A nanobody against a YwqK family antitoxin

How does a binder cover a surface that is both greasy and charged? That was the problem posed by this site on a toxin-antitoxin system YwqK family antitoxin from Ignavibacteria bacterium. Its strands displayed tyrosines and aliphatic side chains, with basic, acidic and amide groups among and around them. Covering such a surface takes water away from polar groups, which then need new partners.

The target sequence, possibly one domain of the protein: MNDQLHRENGPAVELTDGHKKWYLNGKLHRGDGPAVEYVNGSKHWYLNGIRHREDGPAIEYGNGDRLWYLNGELHREDGPAKERANGNKYWYLNGNEIEYDPATWDHRVQESHVENIMND

The starting nanobody: QVQLQESGGGLVQPGGSLRLSCAASGSLDDEASLGWYRQVPGKERELVATILGEGDTSFADSARGRFTISRGNAKNTVYLQMNNLKPEDTAVYYCWSFNDSGRAVETWGQGTQVTVSS

This is the structural model for those sequences.
């Protein structure tokens, strides 16, 4: 087990190979950047132990894969929520994979907004 | 709850090879990271190799060029191929996982002994 991380403004622990993790109260957490930075360039965003990023992919793998998450669920309104480096793309709203259709996509996005309001 | 079980450790001559396997029981997220750490008695565990997602690998300097890491087809198994083993590689090797269904959870196996004797 590596060192416990409980810092808000810098790495609370560094692994022996230069990985950096930010923790708050024992959970991965960083409000202004990725909560995990691997030495190979992979970056992972978390708030309170949950994958989350509003302004970009919540996972940027070093191999070029990118995944968008809100509140622990795959979600992206302006494009595919999974973009694999090999070119494969997958669309998700609120954790649900959607077969992409440009004719109906805006409607599906609007439906997801109503669903979120009702679930709050 | 995920549990990890290592196998494949043993005694080997310098320059030899071993393949370690780790199987996860329970549900493991496709995007969970898997990897291997090792520990010499009296020292802290140290990273050996990780595999993130579908093949984003990383290695400690001591392992680069000699070890490879791969994930099984069902993504609940990870392998560490160790080549050109040296006495300094003698340690207990632990399987490690990180992230479970979008939560930041670390899980450790019980360990498997690798001994490289002169």
């Amino acid at each position: 087990m590596n060192d416990q991380l409980h810092r808000e403004n810098g790495p609370a622990v560094e692994l022996t190979d230069g990985h950096k993790k930010w923790y708050l109260n024992g959970k991965l957490h960083r409000g202004d950047g990725p909560a995990v930075e691997y030495v190979n360039g992979s970056k992972h965003w978390y708030l309170n132990g949950i994958r989350h990023r509003e302004d970009g992919p919540a996972i940027e793998y070093g191999n070029g894969d990118r995944l968008w998450y809100l509140n622990g669920e795959l979600h992206r309104e302006d494009g595919p929520a999974k973009e694999r480096a090999n070119g494969n793309k997958y669309w998700y709203l609120n954790g649900n994979e959607i077969e992409y259709d440009p004719a109906t996509w805006d409607h599906r996005v609007q439906e997801s907004h109503v669903e979120n309001i009702m679930n709050d | 709850q995920v549990q990890l079980q290592e196998s494949g450790g043993g005694l080997v001559q310098p320059g030899g090879s071993l393949r370690l396997s780790c199987a996860a029981s329970g549900s493991l997220d496709d995007e969970a990271s898997l990897g291997w750490y090792r520990q010499v008695p009296g020292k802290e565990r140290e990273l050996v190799a990780t595999i993130l997602g579908e093949g984003d690998t990383s290695f400690a300097d001591s392992a680069r060029g000699r070890f490879t890491i791969s994930r099984g087809n069902a993504k609940n198994t990870v392998y560490l191929q160790m080549n050109n083993l040296k006495p300094e590689d003698t340690a207990v090797y632990y399987c490690w996982s990180f992230n479970d269904s979008g939560r930041a959870v670390e899980t450790w196996g019980q360990g498997t002994q690798v001994t490289v004797s002169s």

All the structures here came from models, and their effects on binding were computed rather than measured. Residues are numbered sequentially along each chain, without an antibody numbering scheme. Every substitution was made in the binder, and each candidate was built on and compared with the best design so far, called the reference.

1. The first candidate carried F98->L in CDR3, where the phenylalanine lay against target L28. Computed binding went up sharply, and this became the reference. Leucine kept that contact, while binder S33 gained a hydrogen bond to target Y38 and binder S58 one to the backbone of target N40. The smaller side chain may have let the surrounding surfaces settle together.

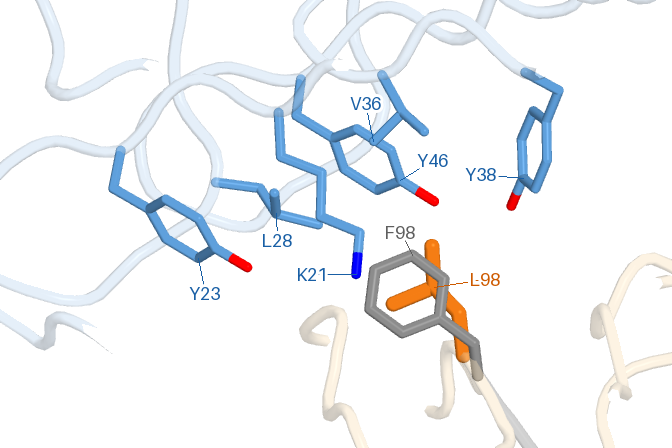
F98->L near target L28, V36 and Y46, with the old side chain gray, the new one orange and target residues blue. Dashes in these pictures mark polar contacts in a single prediction; the text counts only contacts that most of the models share.

2. Next came T57->I + E106->S. In CDR2, the backbone of T57 hydrogen-bonded to target N40; in CDR3, E106 formed a salt bridge with target K21 and a hydrogen bond with Y23. The pair was predicted to impair binding severely. No reliable pose emerged. Losing the acid opposite K21 was a plausible cause, though either substitution could have contributed.

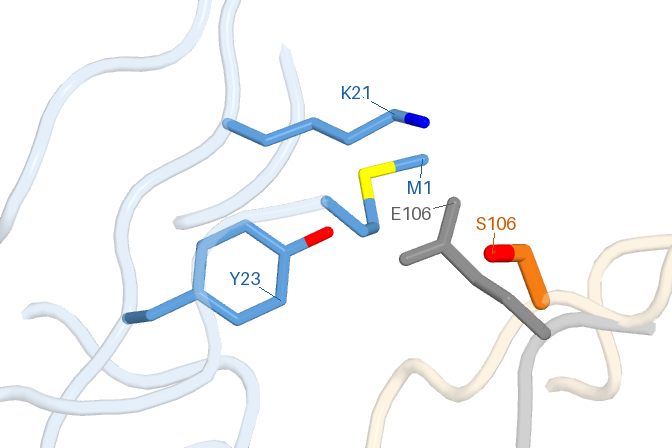
E106->S near target K21 and Y23, with the variant overlaid on the earlier design's pose.

3. D29->R + E31->D altered CDR1. D29 paired with target R51, while E31 lay across target I59, Y61 and L67, hydrogen-bonded to Y61 and, through its backbone, R51, and formed a salt bridge with R84. Computed binding went down steeply. The model could not place this binder with confidence, perhaps because one arginine now faced another and the shorter acid had less reach.

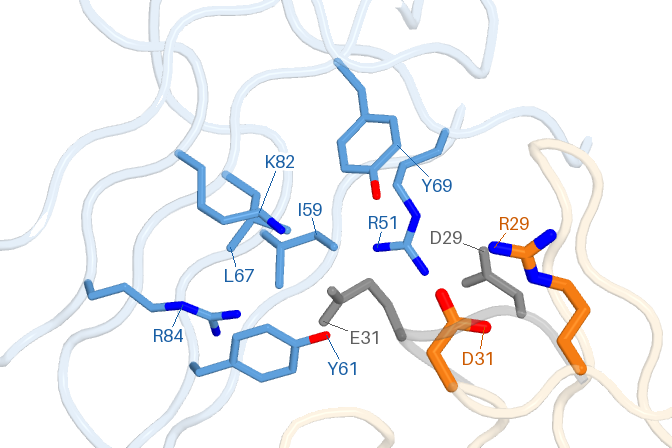
D29->R + E31->D near target R51, Y61, L67 and R84.

4. In CDR2, L52->F + E54->D replaced a leucine resting on target Y38 and Y61 and a glutamate that only grazed target D65 and R84. Together they were predicted to diminish binding greatly. The pose was too uncertain to show whether the larger ring or the shorter acid was responsible.

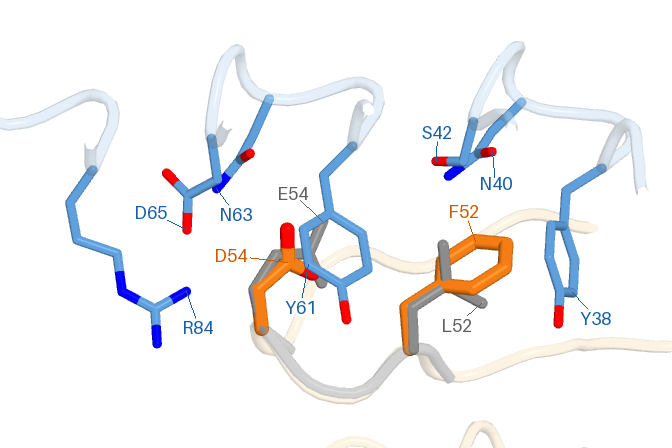
L52->F + E54->D near target Y38, Y61, D65 and R84, superimposed on the earlier design's pose.

5. D100->E + E106->D lengthened one CDR3 acid and shortened another. D100 formed a salt bridge with target R51, and E106 engaged target K21 and Y23. The result was a large drop in computed binding. D106 kept both partners, but E100 touched R51 without the salt bridge, and binder S58 lost its hydrogen bond to target N40. Charge alone was apparently insufficient; its placement seemed to matter too.

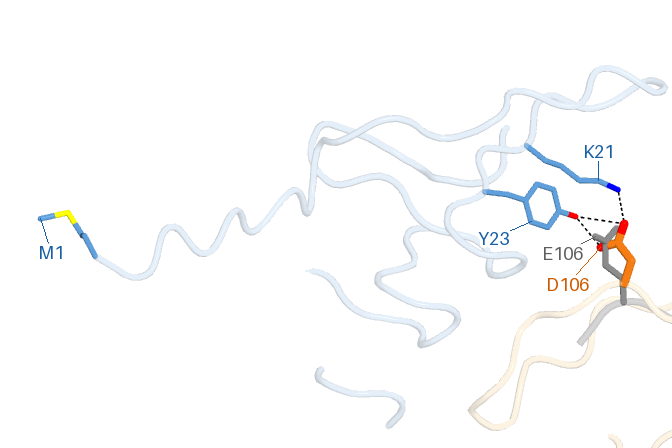
E106->D beside target K21 and Y23.

6. L52->I + E106->D moved the branch point of the side chain against target Y38 and Y61 and shortened the acid facing target K21 and Y23. This candidate was predicted to impair binding heavily. I52 still met both tyrosines, and D106 held K21 but lost Y23. Binder D56 and S58 lost their hydrogen bonds to the target backbone, although D56 gained one to target S42. Small differences in shape may have unsettled this polar network.

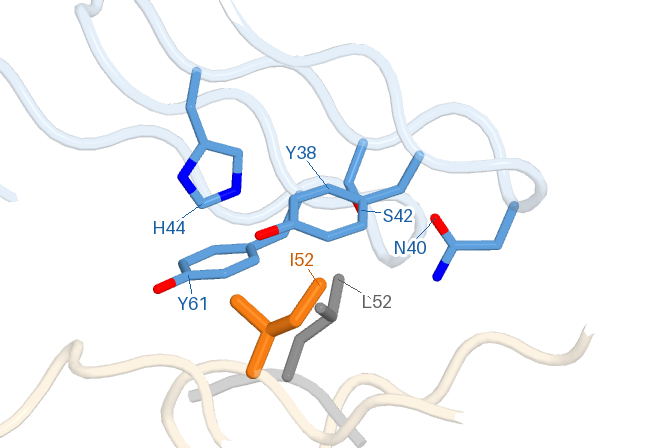
L52->I among target Y38, N40 and Y61.

7. G53->Y + G102->I added side chains where CDR2 brushed target Y61 and CDR3 brushed target I50. Computed binding went far down, and no dependable pose was found. Glycine permits tight approaches and unusual backbone angles, so one or both loops may have had no way to accommodate the bulk.

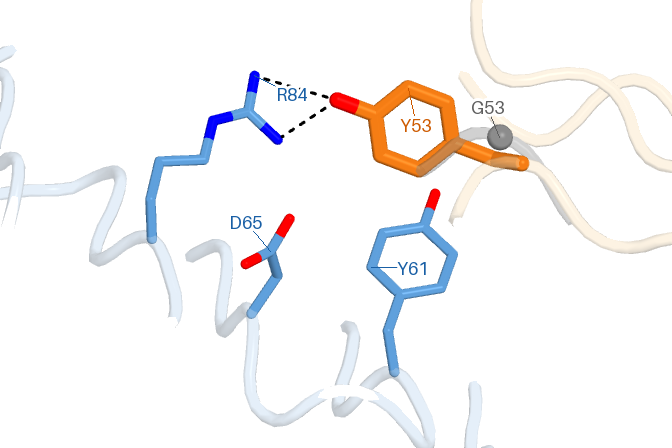
G53->Y near target Y61, D65 and R84.

8. E54->N, on its own, replaced the CDR2 acid in marginal contact with target D65 and R84. It was predicted to boost binding greatly and joined L98 in the reference. Asparagine settled on target Y61 and hydrogen-bonded to N63. A compact, neutral amide seemed to suit this spot, even though binder E31 lost its backbone bond to target R51 and binder D56 its bond to target N40.

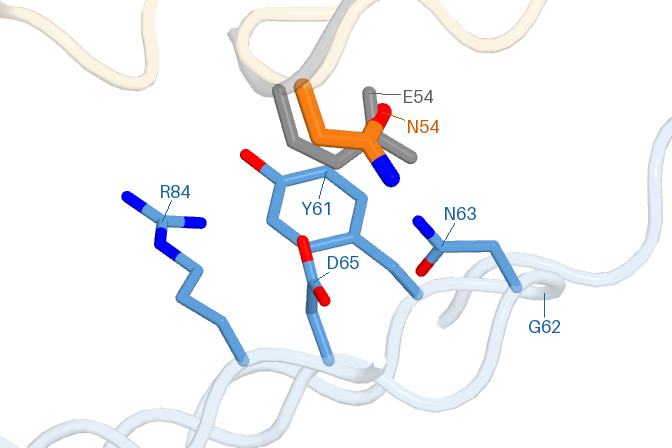
E54->N among target Y61, N63, D65 and R84.

9. N54->D + L98->F put an acid in place of the amide touching target Y61 and N63, and restored the ring against target L28. Computed binding went down by a wide margin. The pose shifted, and D54 kept Y61 but lost the bond to N63. Despite new CDR3 contacts, binder D29 lost its salt bridge to target R51 and binder S33 its bond to target Y38. Aspartate cannot donate a side-chain hydrogen bond as asparagine can, but the returning phenylalanine could also have been responsible.

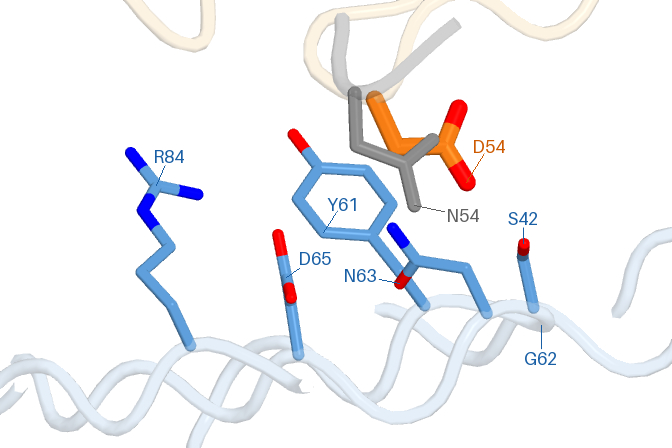
N54->D near target Y61, N63 and D65.

10. T50->Y enlarged a CDR2 residue that scarcely reached target H19. The substitution was predicted to diminish binding, so the reference stayed. Tyrosine spread over target H19, Y38 and N40 and bonded to the N40 backbone, but binder L47 lost its contact with H19 and binder S58 its packing against N40. The ring may have gained its contacts at its neighbours' expense.

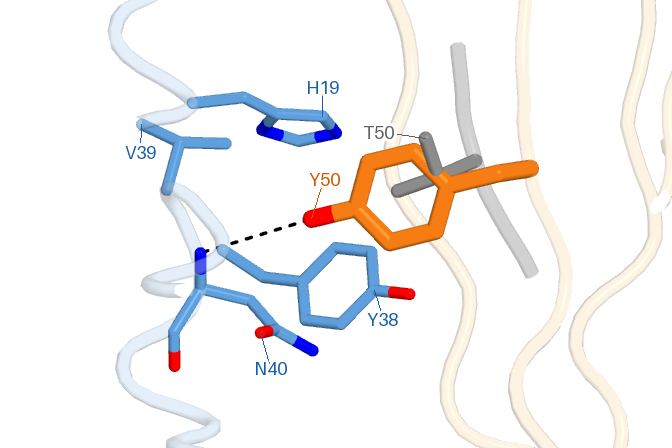
T50->Y beside target H19, Y38 and N40.

11. N54->E + R103->P changed the amide on target Y61 and N63 along with a CDR3 arginine. That arginine lay on target G49 and I50, bonded to the backbone of N48, and sat near the like charge of K27. Computed binding went down. E54 formed a salt bridge with target R84 while giving up Y61 and N63, and proline retained only target I50. The new charge pair evidently did not offset the combined losses.

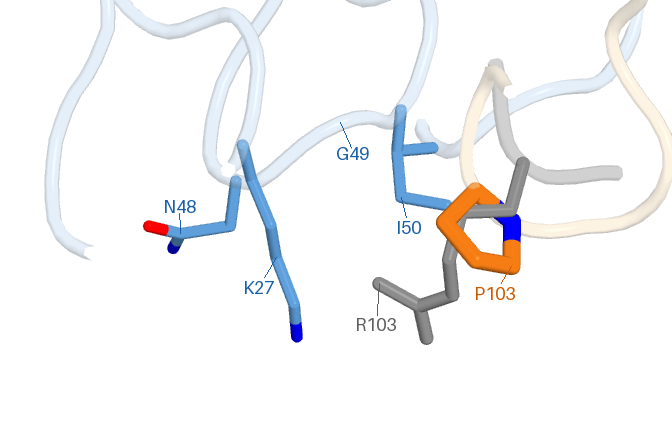
R103->P near target K27, N48, G49 and I50.

12. L52->K + G102->S introduced a charge where leucine met target Y38 and Y61, and a small polar side chain where glycine skimmed target I50. The prediction was that binding would be greatly impaired. Without a trustworthy pose, the cause stayed open: burying lysine could be costly, as could losing the glycine.

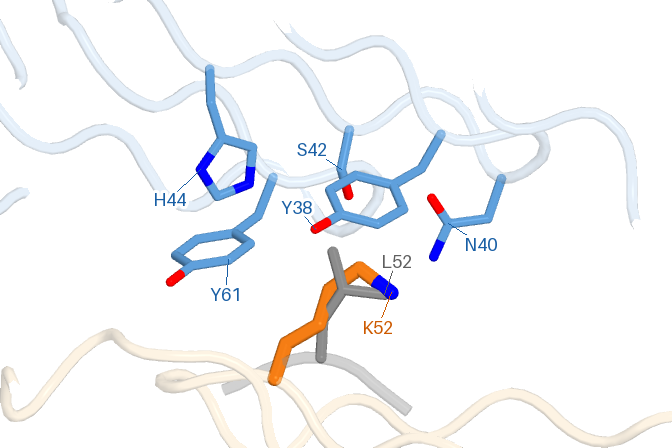
L52->K near target Y38, H44 and Y61.

13. N54->L exchanged the amide that touched target Y61 and bonded to N63 for a hydrocarbon of similar size. Computed binding went down markedly. Leucine lay instead against target D65 and R84, and binder E31 lost its salt bridge with R84. A nonpolar group probably made a poor neighbour for those charges.

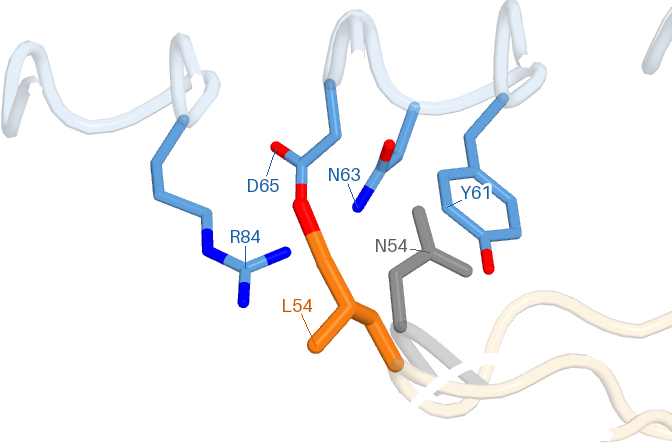
N54->L among target Y61, N63, D65 and R84.

14. E106->R reversed the charge of the CDR3 residue paired with target K21 and hydrogen-bonded to Y23. This was predicted to diminish binding strongly. Arginine still bonded to Y23 but put a positive charge beside K21, and several contacts elsewhere disappeared. Trading attraction for repulsion was the likely cause.

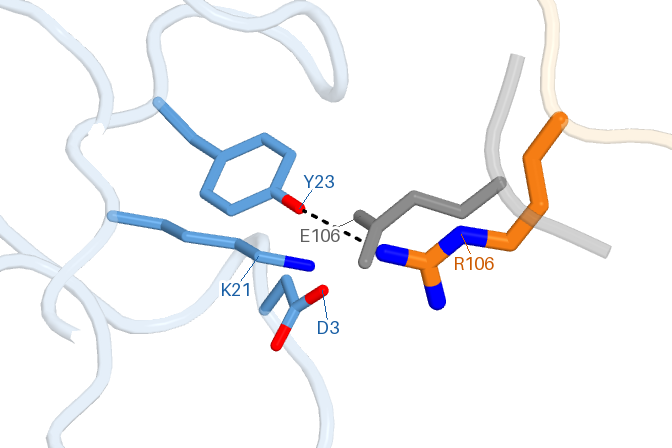
E106->R beside target K21 and Y23.

15. N54->F placed an aromatic ring where the amide met target Y61 and N63. Down went computed binding, by a large amount. Phenylalanine packed against target Y61 and R84 but offered N63 no hydrogen bond, and binder D56 also lost its packing on N63. Contact with Y61 seemed insufficient without the polar partnership.

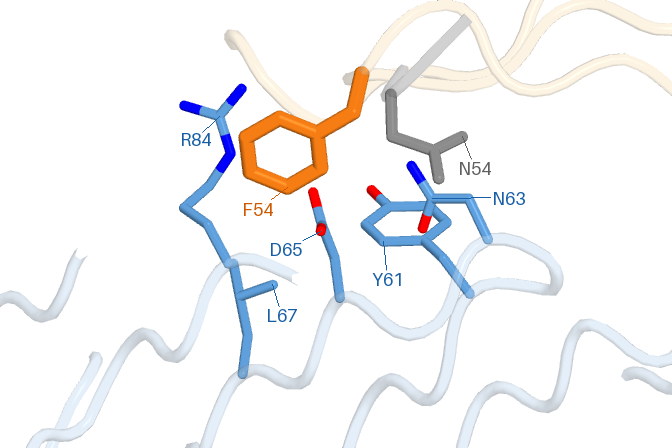
N54->F near target Y61, N63 and R84.

16. L52->Y + R103->I replaced the leucine on target Y38 and Y61 and the arginine that lay along target N48, G49 and I50, close to K27. The pair was predicted to improve binding, and both entered the reference. Y52 left Y61 and covered target H19, Y38 and N40. I103 kept G49 and I50, shedding both the N48 bond and the like-charge encounter. Binder W96 also came to rest on target H19. Broader aromatic packing or relief of repulsion could have helped, but neither substitution was tested alone.

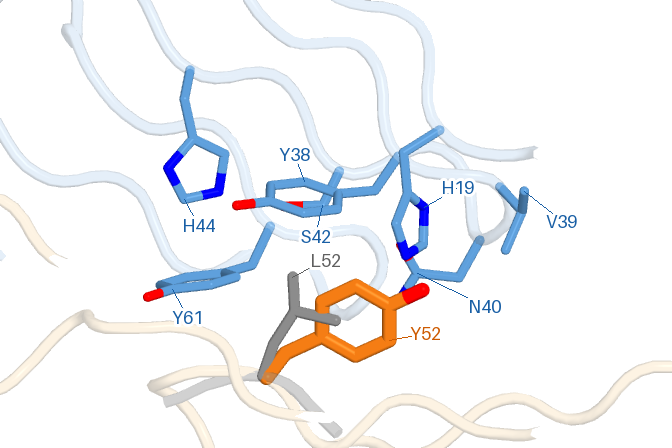
L52->Y among target H19, Y38, N40 and Y61.

17. N54->A trimmed the side chain touching target Y61 and N63 to a methyl group. Computed binding went down. Alanine retained Y61 but lost the bond to N63, again suggesting that the amide mattered. Binder E106 also came close to the like charge of target E14, which may have added to the cost.

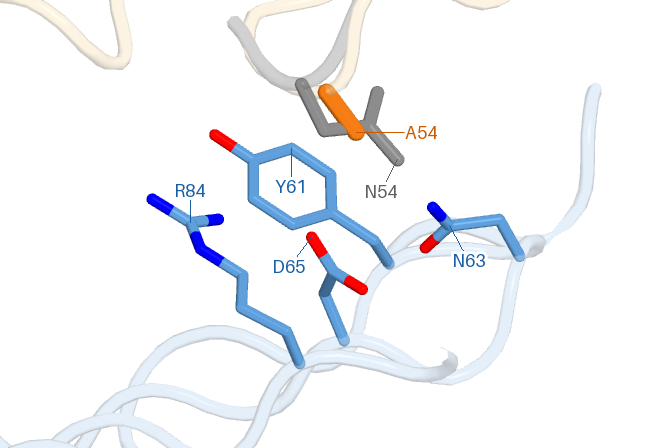
N54->A near target Y61 and N63.

18. E31->T shortened the CDR1 residue that spanned target I59, Y61 and L67, with a hydrogen bond to Y61 and a salt bridge to R84. Computed binding was essentially unchanged, and E31 was retained. Threonine kept I59 and hydrogen-bonded to target R51. That bond may have compensated, and the R84 salt bridge appeared dispensable in this setting.

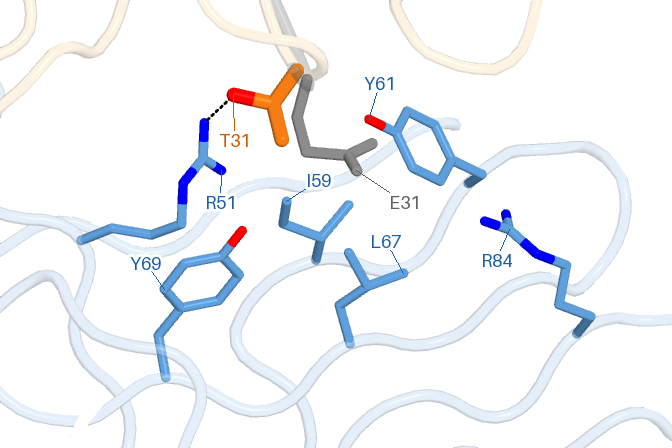
E31->T near target R51, I59, Y61 and R84.

19. E106->L removed the acid that packed and paired with target K21 and bonded to Y23. It was predicted to impair binding. Leucine hardly reached K21 and made neither polar interaction, suggesting that this position needed its carboxylate.

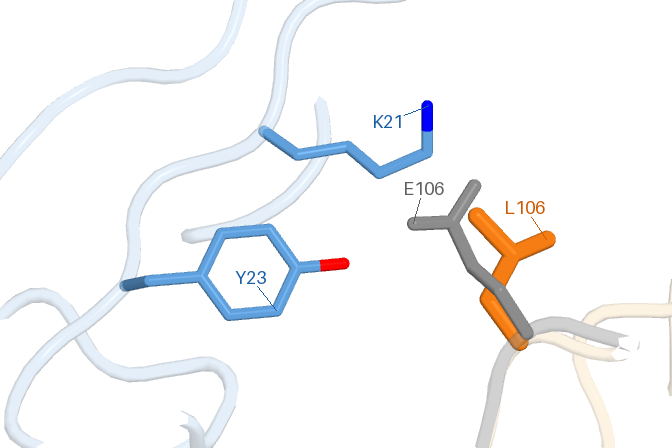
E106->L beside target K21 and Y23.

The best design overall was candidate 16, carrying L52->Y + E54->N + F98->L + R103->I. Its modelled interface was confident, and its computed binding was far above that of the starting nanobody.

Its sequence: QVQLQESGGGLVQPGGSLRLSCAASGSLDDEASLGWYRQVPGKERELVATIYGNGDTSFADSARGRFTISRGNAKNTVYLQMNNLKPEDTAVYYCWSLNDSGIAVETWGQGTQVTVSS

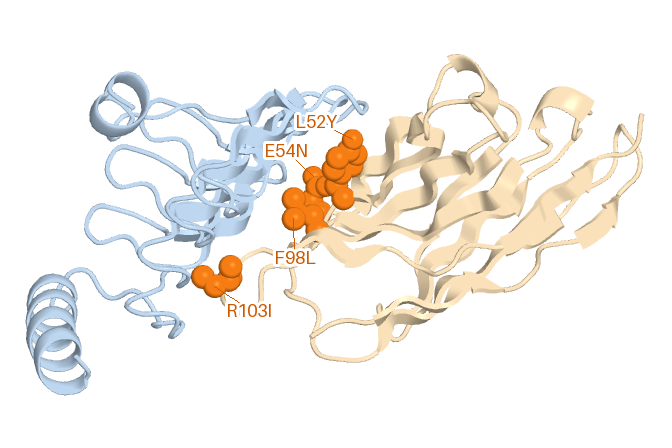
The whole final complex, with the target pale blue, the binder pale orange and side chains that differ from the start as orange spheres.

What, then, did this target want? The predictions most clearly favored leucine over phenylalanine at binder position 98, against target L28 and V36, and asparagine at binder position 54, resting on target Y61 and bonding to N63. Acidic, nonpolar and aromatic alternatives at 54 all fared worse. The predictions also favored binder Y52 over target H19, Y38 and N40 together with binder I103 on target G49 and I50, though only as a pair.

Around that packing, they favored well-placed acids: binder E106 facing target K21 and Y23 and, on the evidence of paired substitutions, binder D29 and D100 facing target R51. Binder position 31 accepted either glutamate or threonine. The predictions argued against a positive charge opposite target K21, against tyrosine at binder position 50 and, less certainly, against replacing binder G53 and G102 or putting lysine at 52. Throughout, a new contact or salt bridge was no guarantee of better computed binding; the side chain also had to suit its neighbours.